A binder for this site on the DUF1722 domain-containing protein from Staphylococcaceae faces mixed chemistry. Leucines lie among lysines, histidines and other polar groups, so covering the greasy surface can mean stripping water from neighbors that then need new partners.

The target sequence: MKGNKQAELLWAKYKYEVMWHSQKHYLAIREVLKQEVDINDIQTLIDDALVIKPTKGSILNTFDHLWGYFKKICEVDEKQQYLALKENFMNDEAAASVLIQFIQKLSVRYNVAYLLNSSLLFKFDK

The starting design, a 63-residue minibinder: QKKRKPTIAEKMFAKILLKQGKKAEKALEKAALKSDDEELIDYLLNIIYNFIDFLEDVIDEPQ

Modelled complex:
């Protein structure tokens, strides 16, 4: 069994949730994955990242990266919603969960499988 | 906000800036691994990533 293949699949699932919590940890794990690694080591690095408190900056950075999947295929009103949500979040007028709900909605509408398999999209499900 | 398409000269300038922006991105990502100031790192990375995305949009805009 290819250890790096499984580790890369695990990373694909969690990478945006890690980025949401810490850009530094996202970059560090990406560097580790350039080499042959044990999947248990990647799981440990992910778990360490997920206990870090997200910042407004790491959340905004993640939201902008996720928007990248839609910016060339979206409708004009969807771009206006993106800009409004971003502004509202920056002004503490929208919760972080609303940003992910928006990405969820677009991921379903445009059938973006990579995002539909991302742990971040289900972080705020209760 | 302006909705006009970029000129050929503007696209050429954007390509020059993109090359430099990608170098700065890599340097900043390396610096981020060594930094204890995650708020500053998040801020700077957000700026450079958005700058690069903007330049790519200018370059990719149809004539």
């Amino acid at each position: 069994m290819k250890g790096n293949k499984q580790a890369e699949l695990l990373w694909a699932k969690y990478k945006y949730e890690v980025m949401w919590h810490s850009q530094k940890h996202y970059l560090a794990i990406r560097e580790v994955l350039k080499q042959e690694v044990d999947i248990n080591d990647i799981q440990t690095l992910i778990d360490d990242a997920l206990v870090i408190k997200p910042t407004k900056g790491s959340i905004l950075n993640t939201f902008d990266h996720l928007w990248g999947y839609f910016k060339k295929i979206c409708e004009v009103d969807e771009k206006q919603q993106y800009l409004a949500l971003k502004e509202n979040f920056m002004n503490d007028e929208a919760a972080a969960s609303v940003l992910i709900q928006f990405i969820q909605k677009l991921s379903v509408r445009y059938n973006v499988a990579y995002l539909l398999n991302s742990s971040l999209l289900f972080k705020f499900d209760k | 906000q302006k909705k006009r398409k970029p000129t050929i000269a503007e696209k050429m300038f954007a390509k020059i800036l993109l090359k430099q922006g990608k170098k700065a991105e890599k340097a900043l990502e390396k610096a981020a691994l060594k930094s204890d100031d995650e708020e500053l790192i998040d801020y700077l990375l957000n700026i450079i990533y958005n700058f690069i995305d903007f330049l790519e949009d200018v370059i990719d805009e149809p004539q």

Every structure here, and every gain, loss or tie, is a computational estimate rather than a measurement. Each mutant is built on the incumbent, the best design so far. Residues are the binder's unless labeled as the target's.

## D36Y/Y49R/D60E

Loop residue D36 pairs with target K24. On helix 2, Y49 rests against target N61 and H65, and D60 pairs with target K72. When you put D36Y/Y49R/D60E into the binder, predicted affinity falls. No reliable pose emerges to show which mutation is responsible.

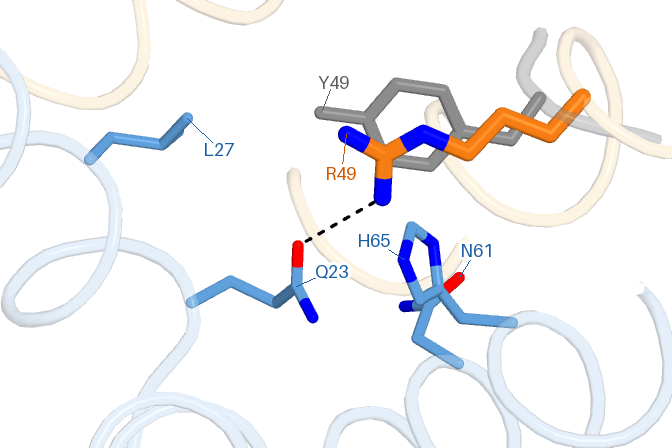
Y49R beside target N61 and H65, with the old side chain gray, the new one orange and target residues blue. In every panel, a dashed line is a polar contact in that particular model; the text counts only contacts that most of the models share.

## A32Q/N46G

A32, on helix 1, grazes target K24 and L27; N46, on helix 2, hydrogen-bonds to target D64. If A32Q/N46G is introduced, binding is predicted to weaken sharply. The pose is uncertain, but glutamine may crowd the interface, or glycine may loosen its helix.

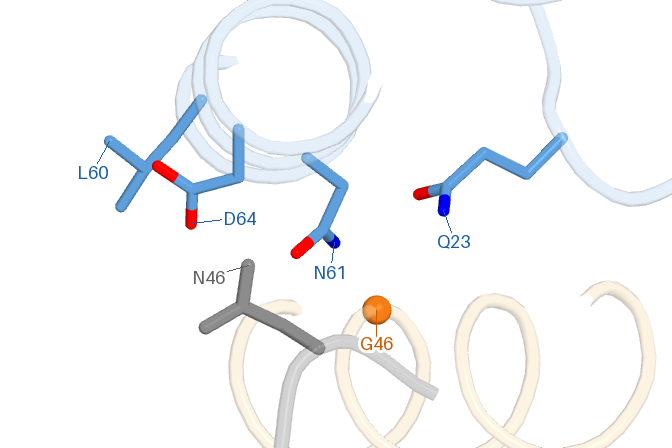
N46G near target L60, N61 and D64.

## E38M/Y49N/D60W

E38, on helix 2, hydrogen-bonds to target S22, while Y49 meets target N61 and H65, and D60 meets target K72. Computed affinity following E38M/Y49N/D60W turns out far lower, with no trustworthy pose. Losing the ring or either polar contact could contribute.

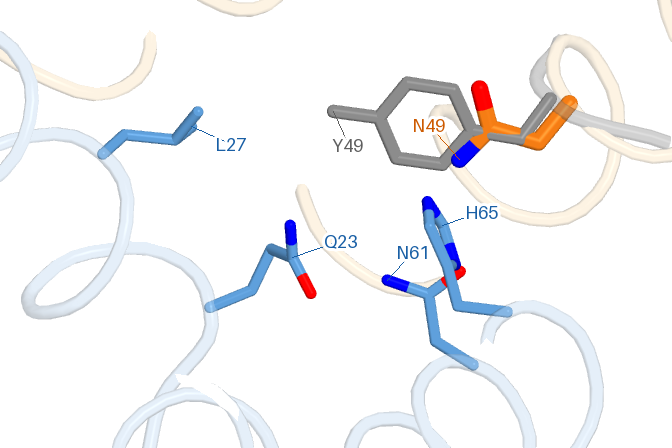
Y49N overlaid on the earlier pose, near target N61 and H65.

## E29N

E29, on helix 1, lies against target L27 and forms a salt bridge with target R30. If E29N is tested, it is expected to come out behind the incumbent. Its placement is unresolved, but shorter, neutral asparagine probably cannot replace that charge pair.

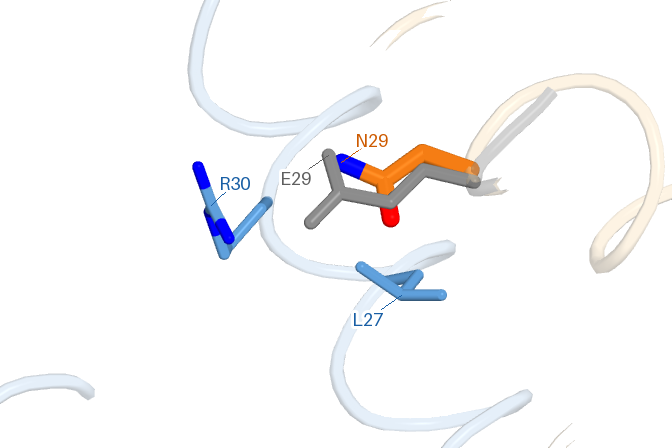
E29N beside target L27 and R30.

## N46D

N46D turns the amide bonded to target D64 into an acid. This variant is one to drop, with weaker predicted binding. There is no dependable pose, though repulsion between neighboring carboxylates is a likely cause.

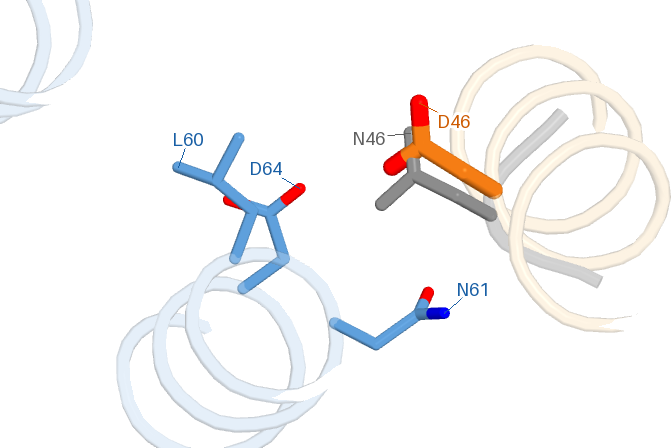
N46D beside target L60, N61 and D64.

## D36P/D42N/D53I

D36 pairs with target K24. On helix 2, D42 hydrogen-bonds to target T55 and the S58 backbone, and D53 brushes target K71. When you put D36P/D42N/D53I into the binder, predicted affinity holds, and the incumbent stays.

P36 loses the salt bridge, N42 keeps only packing against target G57, and I53 skims target D64. New contacts may compensate: Y49 reaches target D64, and D57 pairs with target K79.

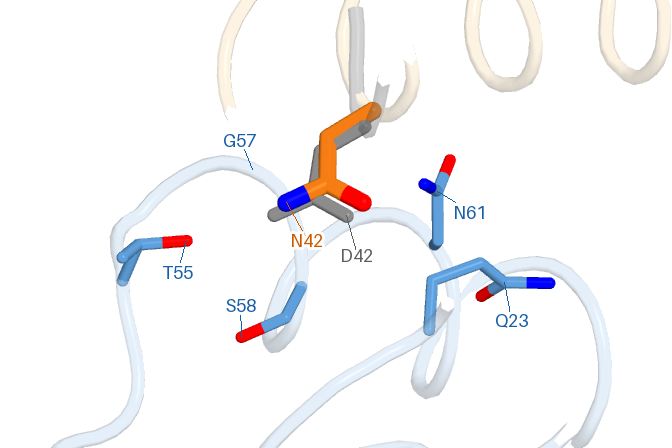
D42N near target T55, G57 and S58.

## E29W/A32L/D60I

E29 and D60 pair with target R30 and K72 respectively, and A32 sits by target K24 and L27. If E29W/A32L/D60I is introduced, modelled binding weakens greatly. No clear pose survives, plausibly because hydrophobic bulk displaces charge pairs or crowds helix 1.

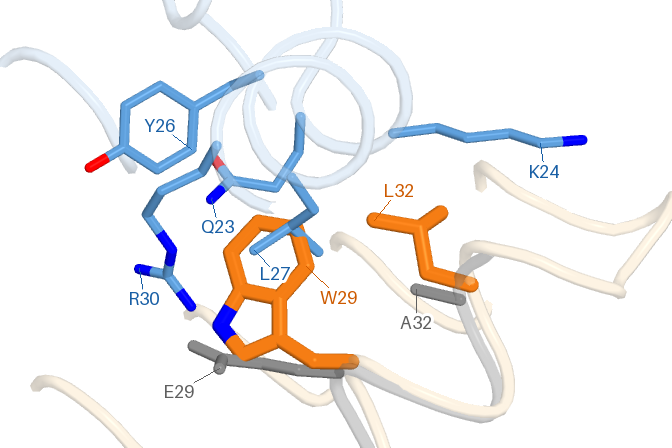
E29W/A32L overlaid on the earlier pose, near target K24, L27 and R30.

## E29K/N46L/D57L

E29 pairs with target R30, N46 bonds to target D64, and D57, on helix 2, pairs with target K71. Predicted affinity following E29K/N46L/D57L turns out much lower. The pose is unsettled, but both acids are gone, and K29 may repel the target's arginine.

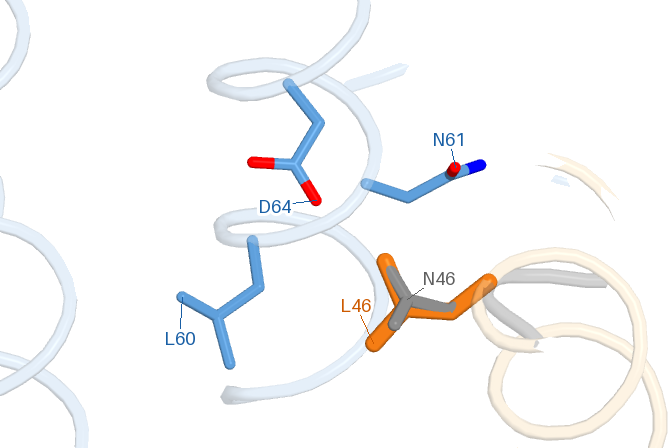
N46L overlaid on the earlier pose, near target L60, N61 and D64.

## A32W/N46S/N50G

A32 grazes target K24 and L27, N46 bonds to target D64, and N50, a turn along, brushes target D64 and K86. If A32W/N46S/N50G is tested, it is expected to trail the incumbent badly. Without a reliable pose, tryptophan's bulk and glycine's flexibility are only suspects.

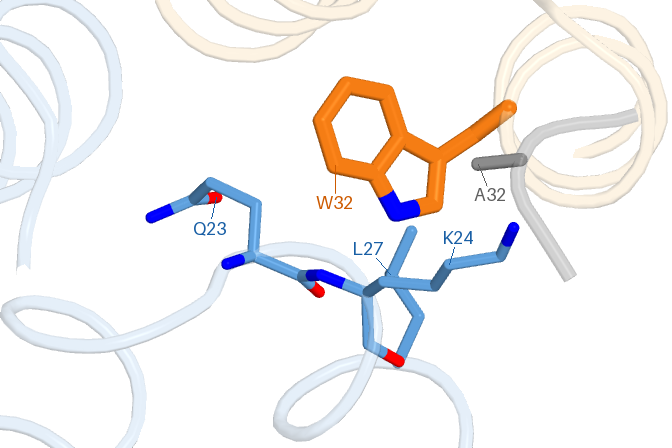
A32W beside target Q23, K24 and L27.

## L33W

L33W enlarges a helix 1 leucine nestled against target L27 and A28. The variant is a drop, predicted to bind far worse. It finds no convincing placement, suggesting that this small hydrophobic patch cannot accommodate an indole ring.

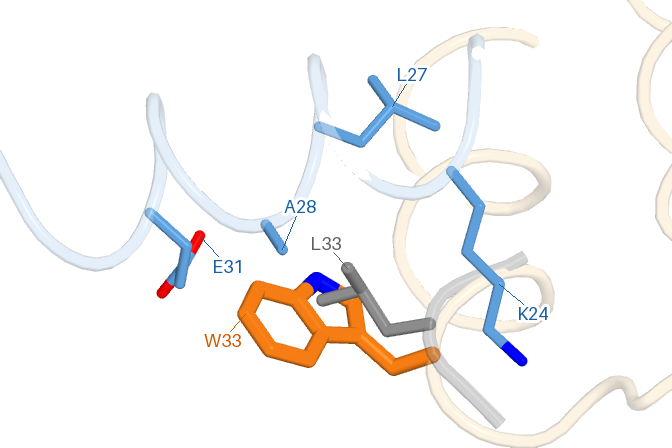
L33W beside target L27 and A28.

## N46L

N46L alone removes the amide that bonds to target D64. When you put it into the binder, computed affinity holds, so the incumbent keeps asparagine. L46 settles against target L60 and N61, apparently trading a hydrogen bond for comparable packing. That points toward E29K or D57L in the earlier triple mutant's loss.

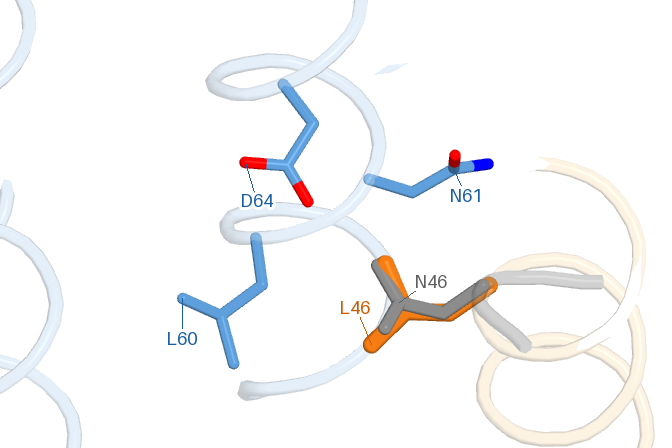
N46L beside target L60, N61 and D64.

## Y49F/D53S

Y49 lies against target N61 and H65, and D53 only just reaches target K71. If Y49F/D53S is introduced, binding is predicted to improve greatly, making this the new incumbent.

F49 now rests on target D64 and H65, while S53 hydrogen-bonds to target K71 through both side chain and backbone. Removing the hydroxyl may let the ring seat better, though this mutant cannot separate the two mutations.

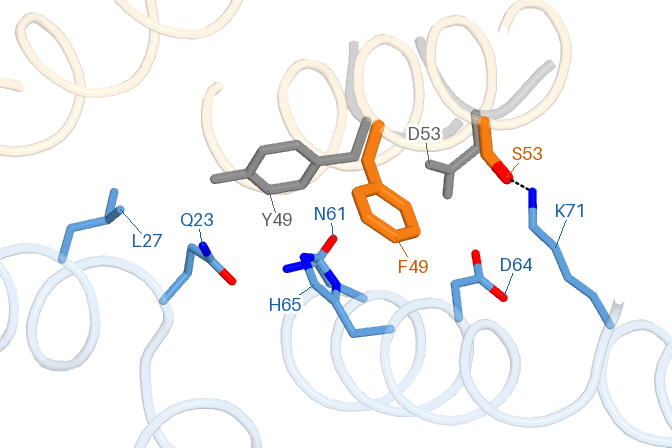
Y49F/D53S near target D64, H65 and K71.

## A32E

A32 makes only glancing contact with target K24 and L27. Modelled affinity following A32E turns out far lower, with no dependable pose despite the nearby lysine. Every larger residue tried here has been part of a heavy loss, which suggests that space is tight.

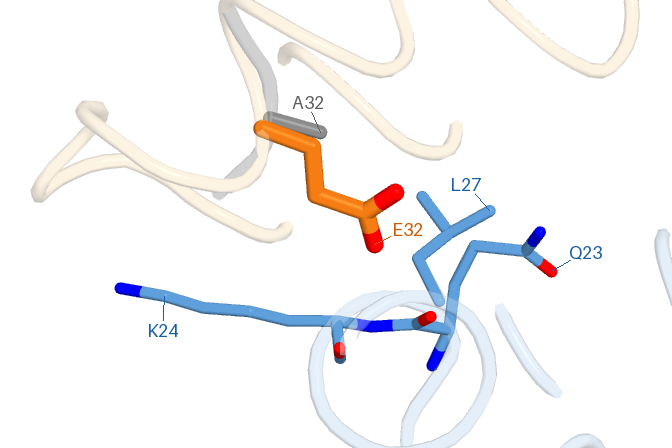
A32E overlaid on the earlier pose, near target K24 and L27.

## E29M/F49T/N50H

E29 pairs with target R30, F49 covers target D64 and H65, and N50 now hydrogen-bonds to target D64. If E29M/F49T/N50H is tested, it is expected to finish far behind the incumbent. The pose is unclear; losing the charge, the ring or the amide could each matter.

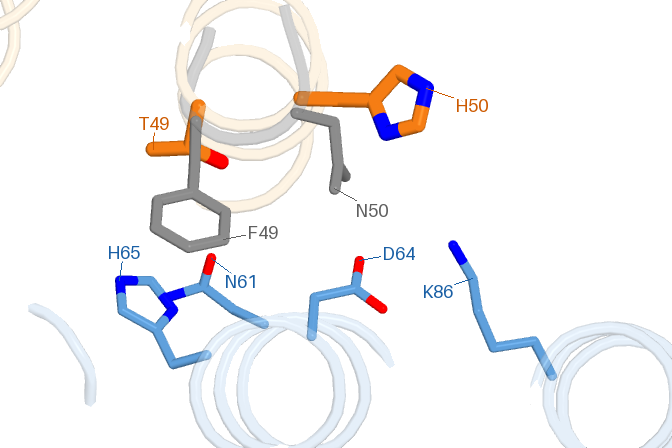
F49T/N50H overlaid on the earlier pose, near target D64 and H65.

## E38N/I41V/L44A

E38N/I41V/L44A shortens three helix 2 side chains. E38 currently leans on target K24, while I41 and L44 have no stable target contact. This variant is a keeper: predicted binding improves, and it becomes the incumbent.

None of the new residues touches the target consistently. Elsewhere, D37 bonds to target S22, E39 meets target T55 and D42 meets target Q23, while S53 loses its bonds to target K71. The helix may settle differently, but the contacts don't identify a cause.

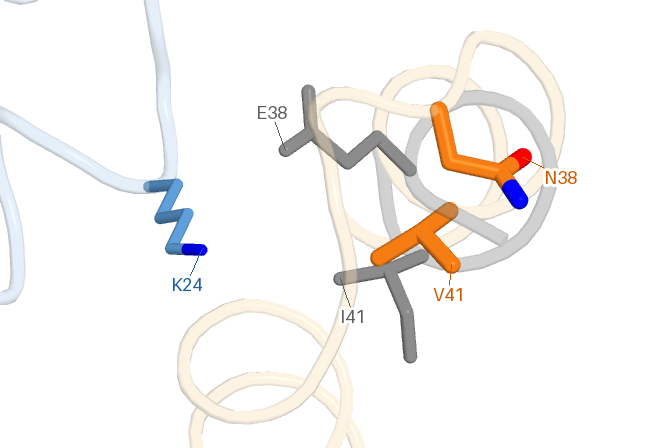
E38N/I41V with target K24.

## E29I/D42S/F49D

E29 pairs with target R30, D42 contacts target Q23, T55, G57 and S58, and F49 covers target D64 and H65. When you put E29I/D42S/F49D into the binder, predicted affinity falls steeply. No credible pose remains. Likely contributors are the lost salt bridge and an acid replacing the ring beside target D64.

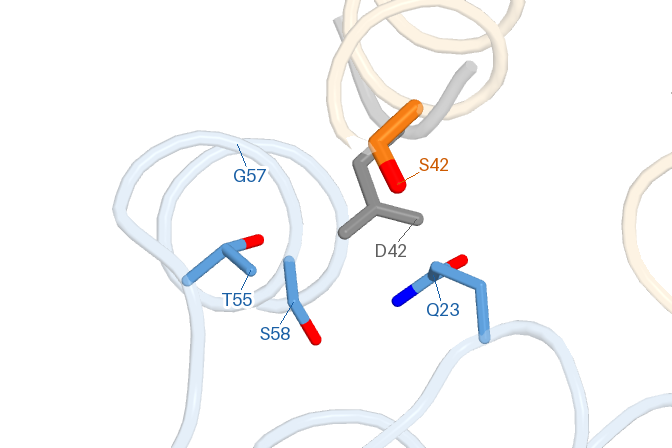
D42S overlaid on the earlier pose, near target T55, G57 and S58.

## L45F

L45, on helix 2, rests against target Q23. If L45F is introduced, binding is expected to weaken. F45 reaches target L27 as well as Q23, but D37 loses its bond to target S22 and Y43 leaves target L60. Despite other new contacts, the larger ring may shift the helix unfavorably.

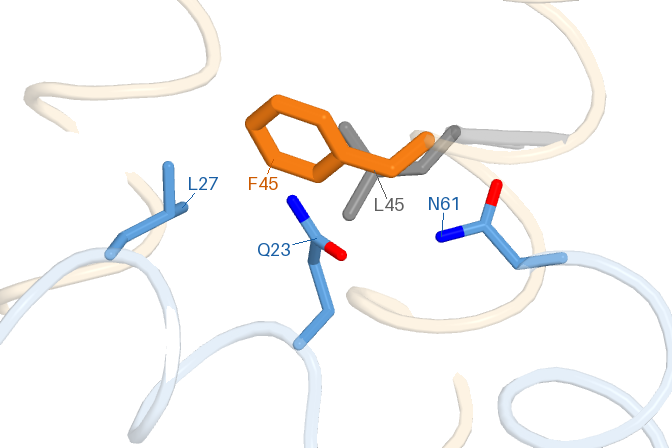
L45F beside target Q23, L27 and N61.

## F49Y

F49Y restores the hydroxyl to the ring lying on target D64 and H65. Computed affinity following this reversal turns out far lower.

Y49 returns to target N61 and H65, and D42 loses packing against target Q23 and S58, although S53 regains a bond to target K71. This isolates a strong preference for phenylalanine, perhaps because the hydroxyl is costly to bury or displaces the ring.

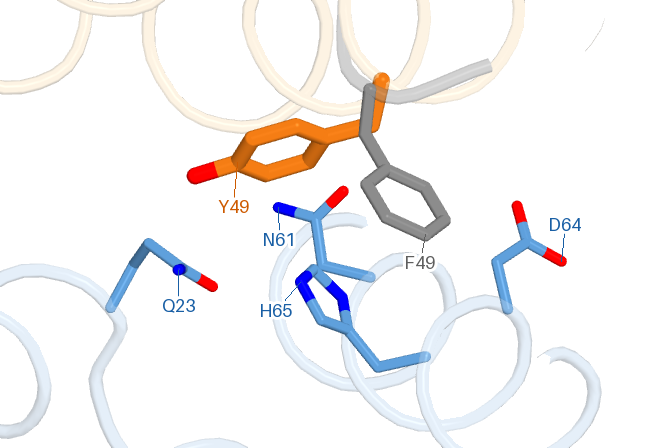
F49Y beside target N61, D64 and H65.

## D42G

D42 hydrogen-bonds to target T55 and presses against target Q23, G57 and S58. If D42G is tested, it is expected to come out ahead of the incumbent, and it is carried forward.

G42 only skims the target. N38 now hydrogen-bonds to the backbone of target H21 and Q23, and D36 regains its salt bridge with target K24, while S35 and D37 lose hydrogen bonds. Removing the aspartate may let its neighbors fit better and avoid partly burying a charge.

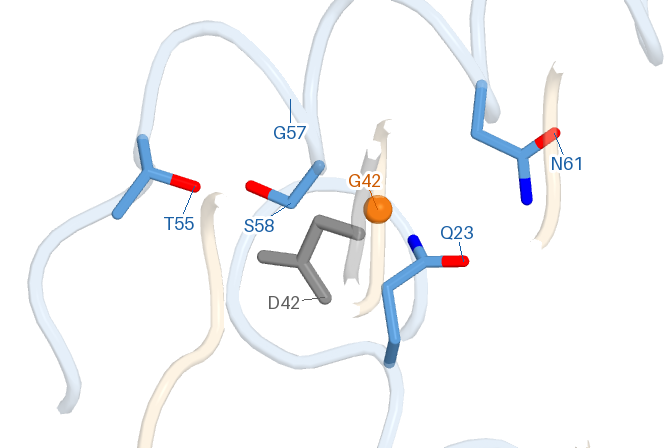
D42G near target Q23, T55, G57 and S58.

## What the target wants

The best design overall carries E38N/I41V/D42G/L44A/Y49F/D53S. It has a confidently modelled interface and is predicted to bind far better than the start.

Its sequence: QKKRKPTIAEKMFAKILLKQGKKAEKALEKAALKSDDNELVGYALNIIFNFISFLEDVIDEPQ

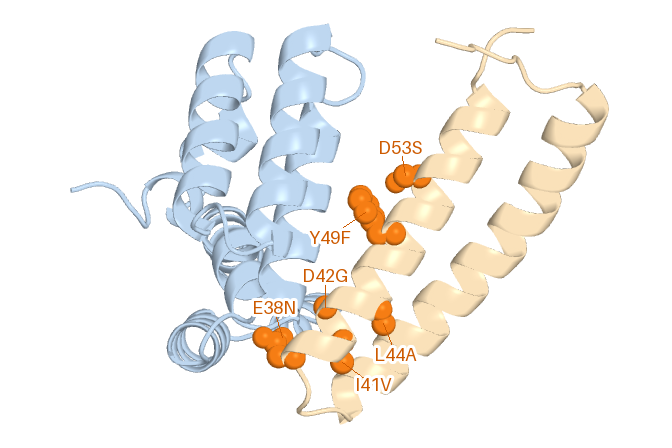
The final complex, with the target pale blue, the binder pale orange and side chains changed from the start as orange spheres.

On helix 1, the predictions favor glutamate at 29 for target R30, a small alanine at 32, and leucine at 33 for target L27 and A28. The acids D36, D57 and D60 pair with target K24, K71 and K72, although none was changed alone.

On helix 2, the clearest preference is phenylalanine at 49, against target D64 and H65. Glycine is favored over aspartate at 42, and leucine over phenylalanine at 45. Y43 covers target K56, G57, L60 and M90, while N38 and N50 supply neutral hydrogen-bonding groups. Position 46 accepted either asparagine or leucine in the starting design.

The predictions argue against extra bulk at 32, 33 or 45, an acid at 46, a hydroxyl on the ring at 49, and giving up the glutamate at 29.